A tyrosine sits amid a greasy patch of leucines, isoleucines and a phenylalanine, with lysines along one side and an arginine on a nearby strand. This is the site in question on a polyketide cyclase from an unclassified Campylobacter, and the binder facing it is a helical miniprotein of 65 residues. Nothing here comes from a binding measurement; every structure and every effect is predicted.

The target sequence, which may be one domain of the protein: MATCTTTSKINCDIKRVWQVVTSFKECVWRSDLKETKILDETHFVEISKNSRQTNFKITLCKPYERLELEIENESIKGSWIGNFKEENSQTILNFTENIKPKNIFLAPILYFYLKKQQNLYISDLKRALNC

The starting binder: DILSLLNTPELERRWMTEPGPAMAEFDFIEDLYNELEERGEATDEQRRIYNELKAILDAFFDEIF

Predicted starting complex, target first:
């Protein structure tokens, strides 16, 4: 089990941040994705630019406060938890991933992969918001 | 001296034989580099070497994940 937590402050109001994070169909702002597919109200799929598919299930959605996802692909399985808080017209994000590798040889490098992916996500989000 | 920590040939070689410890070392180097960049103190050479290492790591992850 690898756990990666990132805290970030975004100079945008929480409604804008929430809208971008939860608009799963819109993937152009994500530099690592070429497509997302909406399967139903709680399931979607991300297809990366290297054509790898990751399945997501929404397990909790509390608008402007908390989003919980289950994540699975060929290499990993686990959860993503996003907490959101507004302070002084800015948004505080706390994102946590708890991920198990499906192959034990991935265990020594999994945390560093998660950290890089989370940092990329935050960087892409800030660029999309341009606040 | 962050340039001595950015020994690209040695670090890349270690990714092949001991990927866990080598990635932990790169993670530490990346934190130091980001502090320099935030303060506007990163040199062009430091940036070039860091970007080279990052590109190699990204390619490695693309092969695995």
């Amino acid at each position: 089990m690898a756990t990666c937590t990132t805290t970030s402050k975004i100079n945008c109001d929480i409604k804008r941040v929430w809208q971008v994070v939860t608009s799963f169909k819109e993937c152009v702002w994500r530099s690592d994705l070429k497509e997302t597919k909406i399967l139903d109200e709680t399931h979607f799929v991300e297809i990366s630019k290297n054509s790898r598919q990751t399945n997501f299930k929404i397990t909790l959605c509390k608008p402007y406060e908390r989003l919980e996802l289950e994540i699975e692909n060929e290499s990993i399985k686990g959860s993503w938890i996003g907490n959101f808080k507004e302070e002084n017209s800015q948004t505080i994000l706390n994102f946590t991933e708890n991920i198990k590798p499906k192959n034990i040889f991935l265990a020594p490098i999994l945390y560093f992969y998660l950290k890089k992916q989370q940092n990329l996500y935050i960087s892409d989000l800030k660029r999309a918001l341009n606040c | 001296d962050i340039l001595s920590l950015l020994n690209t040939p040695e670090l890349e070689r270690r990714w092949m034989t001991e990927p866990g410890p080598a990635m932990a070392e790169f993670d530490f180097i990346e934190d130091l580099y980001n502090e320099l960049e935030e303060r506007g103190e990163a040199t062009d050479e430091q940036r070039r070497i860091y970007n080279e290492l990052k590109a190699i790591l990204d390619a490695f992850f693309d092969e695995i994940f």

Each variant is built from the best design so far, the reference, and compared with it. Replacements are always in the binder.

What does a hydroxyl do on the binder's last residue? F65Y alters Phe65, which nestles among the target's Ile76, Leu106, Ile109, Leu110 and Tyr113. The replacement is predicted to weaken binding severely. The variant has no reliable docked position, though a polar group plausibly sits poorly in such greasy surroundings.

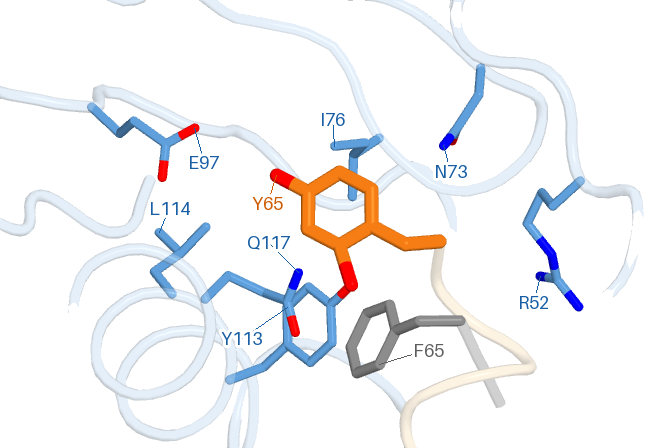
F65Y near the target's Arg52, Ile76 and Tyr113, with the old side chain in gray, the new one in orange and target residues in blue. The close-ups each come from a single predicted structure, whose polar contacts are dashed; the text goes by what most predictions agree on, which may be fewer bonds.

How about altering the acids of the second helix? In D27G+D31E, both original aspartates form salt bridges with the target's Lys115, and Asp27 also leans on its Phe112. The pair is expected to hurt. The modelled complex is too uncertain to read. Glycine gives up a charge and tends to loosen helices, but neither replacement is tested alone.

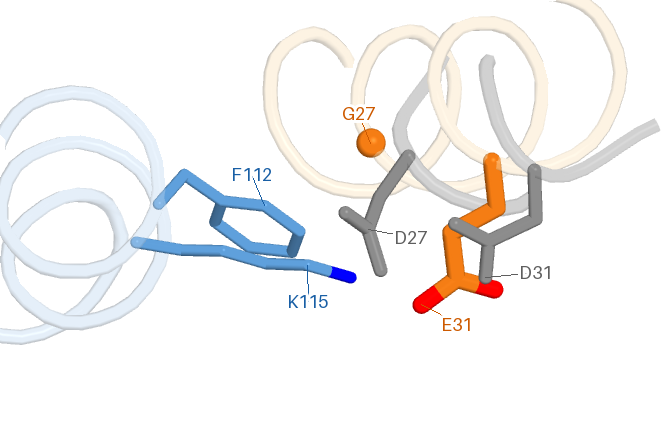
D27G+D31E beside the target's Phe112 and Lys115.

What if the terminal tyrosine comes with a methionine in the third helix? L57M+F65Y changes Leu57, which just grazes the target's Lys116, along with Phe65 in the greasy patch. This is predicted to be very harmful, and no dependable binding geometry emerges. F65Y does similar damage alone, so we learn little about the methionine.

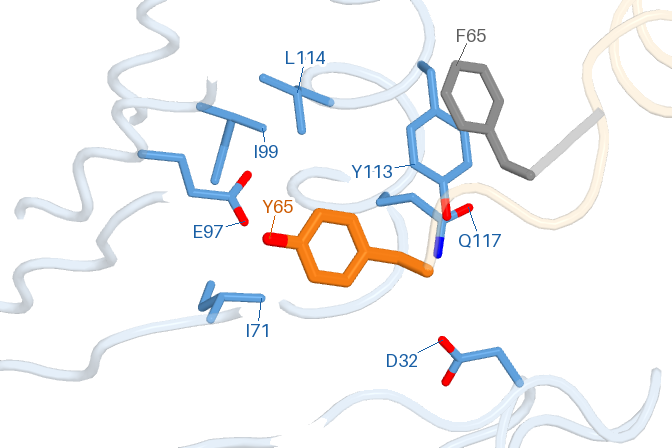
F65Y, with the variant laid onto the earlier design's pose, near the target's Ile71, Glu97 and Tyr113.

How do aliphatic side chains fare near the tail? D62L+F65I replaces Asp62, whose backbone hydrogen-bonds to the target's Arg52, and the ring of Phe65. Predicted binding weakens sharply, and the binder cannot be placed with confidence. Losing the acid, the ring or both could be responsible.

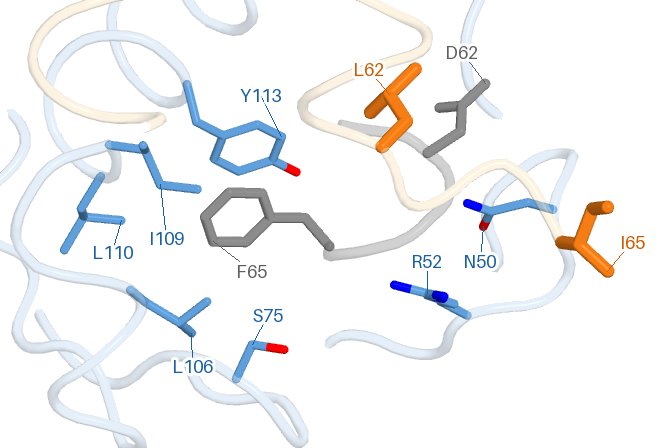
D62L+F65I, laid onto the earlier design's pose, with the target's Asn50, Arg52, Leu106 and Tyr113.

Does position 61 call for a ring? F61L replaces a phenylalanine lying against the target's Ile109, Phe112, Tyr113 and Lys116. It is expected to help, and this variant becomes the reference. Leu61 keeps those neighbors except Phe112, which the binder's Ala24 also lets go. The salt bridge to Lys116 passes from the binder's Asp58 to its Asp62. Perhaps the smaller side chain lets the helix settle more comfortably.

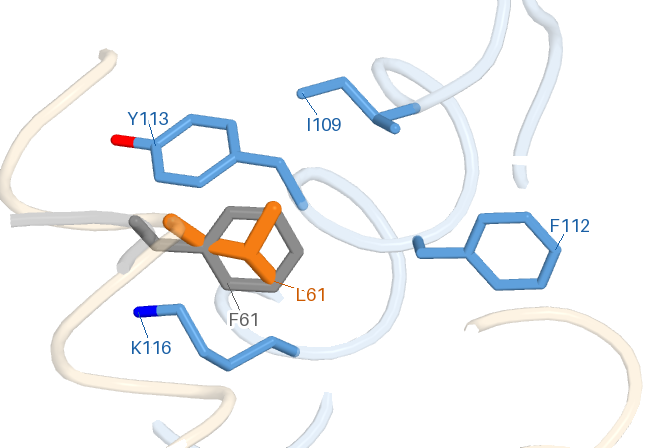
F61L among the target's Ile109, Phe112, Tyr113 and Lys116.

What happens when the next-to-last residue turns polar? I64N replaces an isoleucine that touches the target's Ile109 and hydrogen-bonds through its backbone to Arg52. The change is predicted to be harmless but brings no gain, so it is set aside. Asn64 still reaches Ile109, although the Arg52 bond disappears, as does one from the binder's Asp62 backbone to the target's Asn50. Those bonds appear dispensable here.

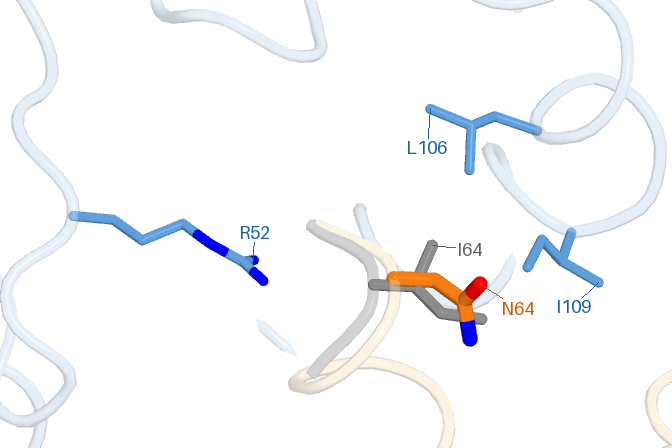
I64N with the target's Arg52, Leu106 and Ile109.

Is valine a match for aspartate at position 58? In the reference, Asp58 rests against the target's Lys116, though no longer as a salt bridge. D58V is expected to hurt badly. With no trustworthy complex to inspect, one can only infer that valine, uncharged and a mediocre helix former, suits this spot beside a lysine poorly.

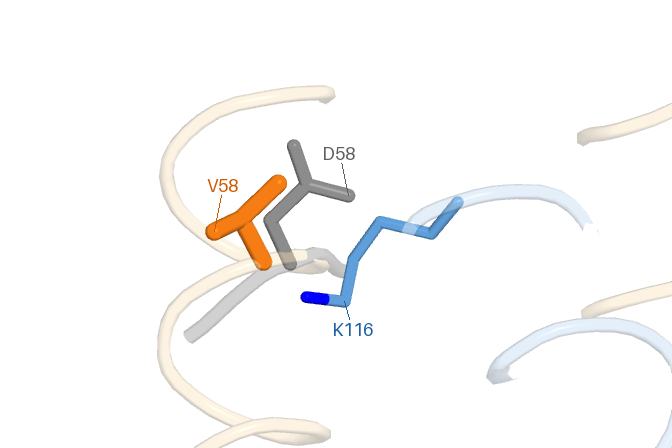
D58V next to the target's Lys116.

What is the proline in the second helix doing? P19A removes a ring that presses against the target's Ile109. The replacement is predicted to weaken binding greatly. Ala19 only brushes Ile109, the binder's Leu61 loses that residue too, and its Ile64 drops the backbone bond to the target's Arg52. Proline may supply both a contact and a local shape that positions other residues.

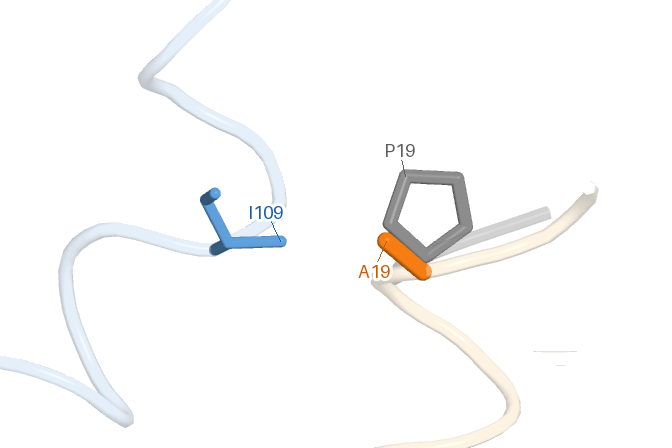
P19A beside the target's Ile109.

Does a residue away from the interface matter? W15L changes Trp15 in the first helix, which has no lasting contact with the target. It is predicted to be helpful and joins F61L in the reference. Leu15 stays clear of the target as well, so contacts do not explain the gain; an effect on the binder's own fold is possible.

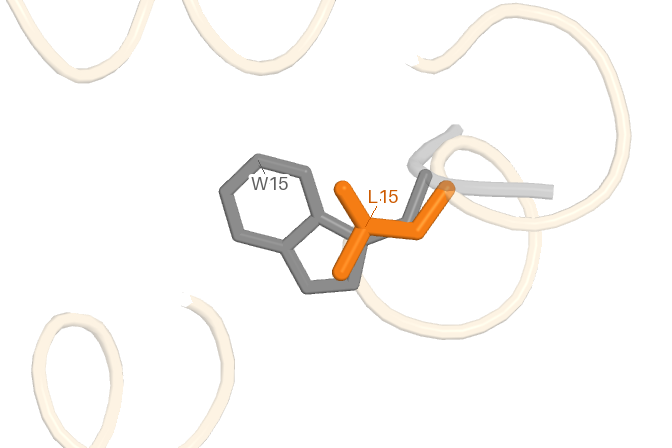
W15L, with no target residue close enough to draw.

How does leucine's isomer do at position 61? L61I reshapes the side chain that meets the target's Ile109, Tyr113 and Lys116. A large loss of binding is predicted. Ile61 no longer reaches Ile109, and although the binder's Phe60 picks up that contact, its Phe65 slips off the target's Ile76. Branching next to the backbone probably puts the bulk in the wrong place.

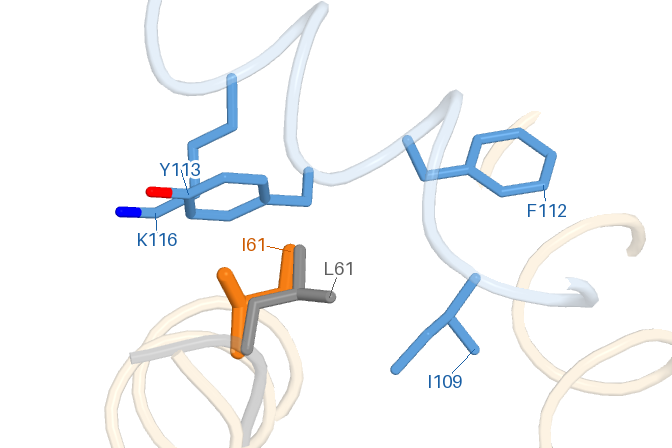
L61I among the target's Ile109, Phe112, Tyr113 and Lys116.

What about adding one ring while removing another? A24F+F65L enlarges Ala24, which lightly touches the target's Phe112, and shrinks Phe65, which occupies the greasy patch and now bonds through its backbone to Arg52. The combination is expected to hurt a great deal. The docking is unresolved, leaving crowding at 24 and underfilling at 65 as possible causes.

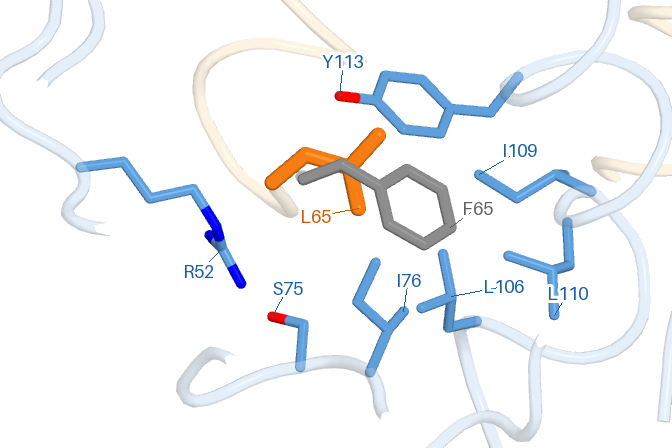
F65L with the target's Arg52, Ile76, Leu106 and Tyr113.

Does the charge at position 30 count? E30Q neutralizes a glutamate that only skims the target's Lys115. Predicted binding is essentially unchanged, and the reference stands. Gln30 skims the target's Lys115 and Asn119, while the binder's Asp27 comes to rest against Lys115. The position seems too peripheral for its charge to matter much.

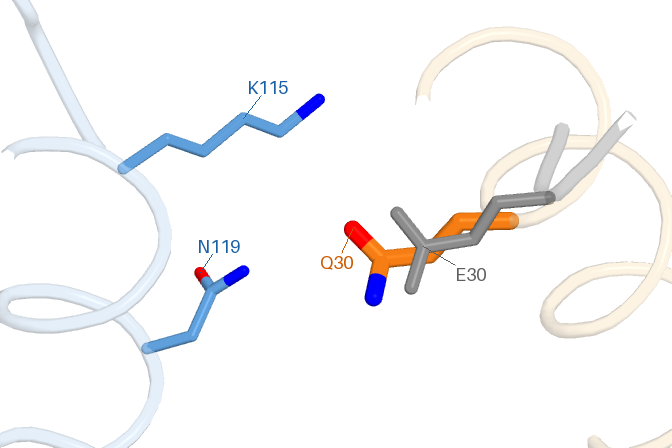
E30Q near the target's Lys115 and Asn119.

What if the ring returns to 61 and leaves 65? L61F+F65M changes Leu61, set against the target's Ile109, Tyr113 and Lys116, together with Phe65 in the neighboring patch. This variant is predicted to be very harmful. Phe61 keeps the leucine's partners. Met65 gains a backbone bond to the target's Ser75 but loses Ile76, Ile109 and Leu110, and the binder's Asp58 takes the Lys116 salt bridge back from Asp62. Thinner packing at 65 is a plausible cause, but undoing F61L may contribute.

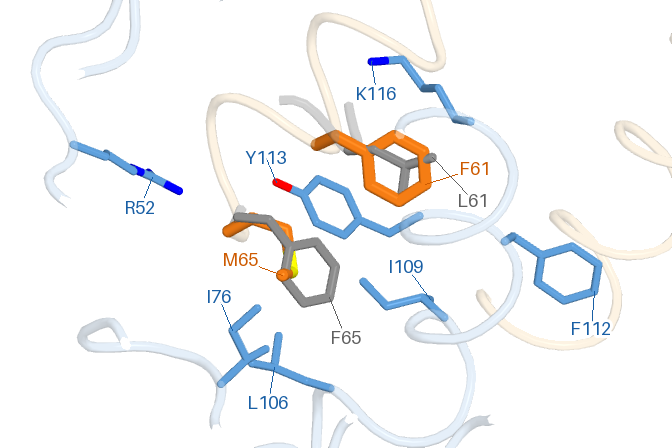
L61F+F65M with the target's Ile76, Leu106, Ile109, Tyr113 and Lys116.

How does histidine compare with aspartate at 62? D62H replaces a residue that forms a salt bridge with the target's Lys116 and a backbone bond to Asn50. It is expected to hurt substantially. His62 keeps that bond and leans on Asn50, but the salt bridge goes, as do the binder's contacts from Asp58 to Lys116 and from Leu61 to Ile109. New touches elsewhere apparently cannot make up for these losses.

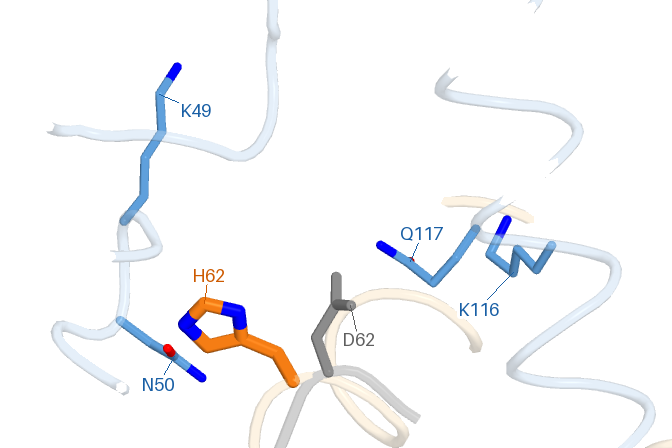
D62H near the target's Lys49, Asn50, Lys116 and Gln117.

What comes of pairing the asparagine at 64 with a smaller residue at 57? L57A+I64N replaces Leu57, now without a consistent target partner, and Ile64, which touches the target's Ile109. The pair is predicted to strengthen binding greatly, and both replacements enter the reference. Ala57 stays off the target, Asn64 keeps Ile109, and the binder's Phe60 now meets Ile109 too. I64N alone was neutral in an earlier reference, which hints at L57A or the combination, but the alanine is never tested by itself.

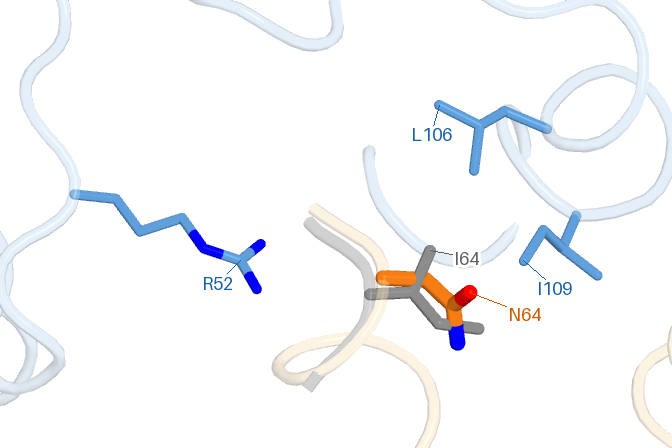
I64N alongside the target's Arg52, Leu106 and Ile109.

Does position 60 call for a ring? F60L shortens the phenylalanine that now lies against the target's Ile109. Weaker binding is predicted. Leu60 makes no persistent contact, presumably for lack of reach, and a new touch between the binder's Asn64 and the target's Leu106 does not compensate.

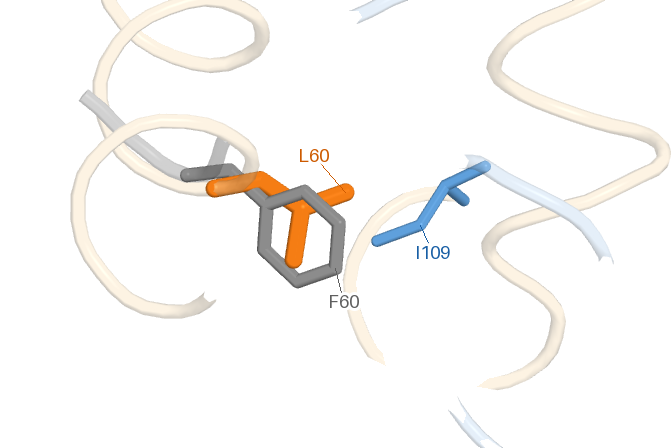
F60L beside the target's Ile109.

What does a still smaller side chain do at 61? L61V trims a leucine that by now touches the target's Ile109, Phe112, Tyr113 and Lys116. The replacement is predicted to be strongly harmful. Val61 retains only Tyr113 and Lys116. Like isoleucine, it branches beside the backbone and misses Ile109, which suggests that shape matters here beyond greasiness.

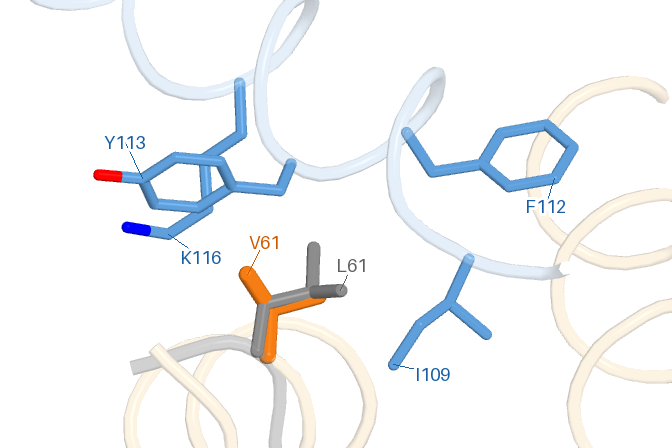
L61V among the target's Ile109, Phe112, Tyr113 and Lys116.

How much rides on the salt bridge from position 31? D31S removes an aspartate paired with the target's Lys115. It is predicted to be harmless, with no advantage, and is not carried forward. Ser31 has no regular contact with the target. The binder's Asp27 still pairs with Lys115, which may be enough.

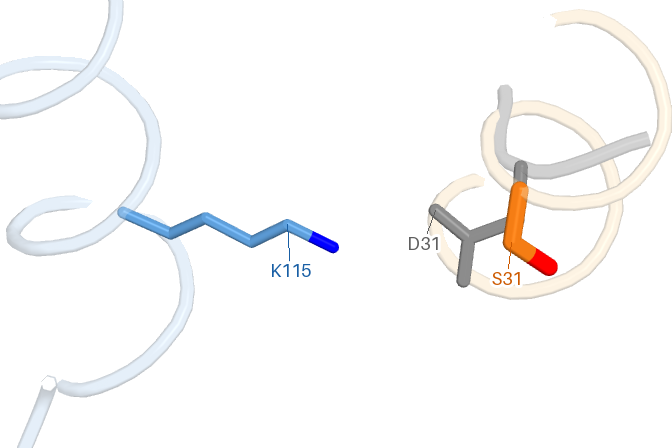
D31S near the target's Lys115.

How does the terminal tyrosine fare in this reference? F65Y again alters Phe65, with its backbone bond to the target's Arg52 and its seat among Ile76, Leu106, Ile109, Leu110 and Tyr113. It is expected to hurt severely. Yet Tyr65 keeps all those contacts and adds a hydrogen bond to the Leu106 backbone, while the binder's Asn64 also reaches Leu106. The contacts do not account for the loss; burying the hydroxyl may cost more than its bond repays.

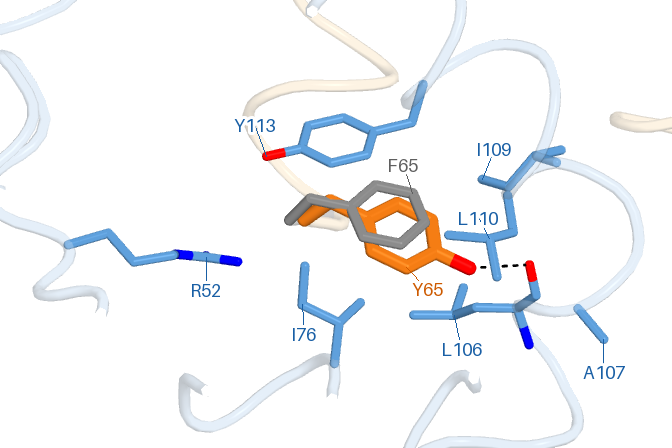
F65Y with the target's Arg52, Ile76, Leu106, Ala107 and Tyr113.

The best design overall carries W15L+L57A+F61L+I64N. It is predicted to bind far more strongly than the start, with a confidently modelled interface.

Its sequence: DILSLLNTPELERRLMTEPGPAMAEFDFIEDLYNELEERGEATDEQRRIYNELKAIADAFLDENF

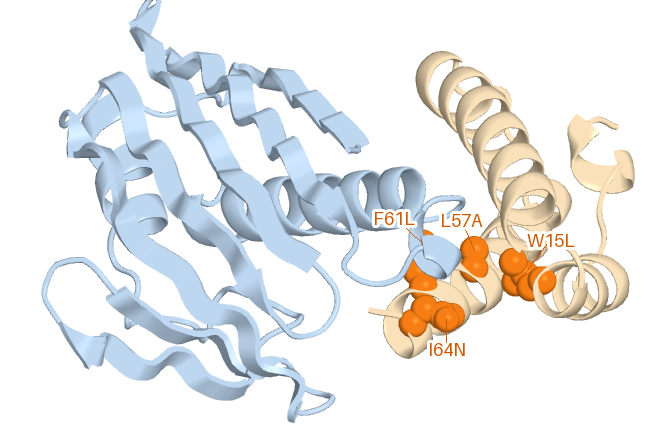
The whole final complex, with the target in pale blue, the binder in pale orange and the side chains that differ from the start as orange spheres.

For this target, the predictions favor closely fitted hydrophobic side chains bordered by acids. The binder's Phe65 fills the patch formed by the target's Ile76, Leu106, Ile109, Leu110 and Tyr113, and every variant that changes it fares much worse, though only tyrosine is tested alone. At 61, leucine is preferred to phenylalanine, and isoleucine and valine are best avoided. The binder's Pro19 and Phe60, both seen against the target's Ile109, are worth keeping, while its Met23 and Ala24 cover Phe112.

Along the charged edge, the predictions favor the binder's Asp58 and Asp62 beside the target's Lys116, rather than valine or histidine respectively. Asp27 pairs with the target's Lys115 and is safest retained, whereas binder positions 30 and 31 each tolerate a neutral polar residue. The binder's tail holds the target's Arg52 through backbone bonds. Leucine at 15 and the pairing of Ala57 with Asn64 are also favored, although neither 15 nor 57 touches the target in the final model.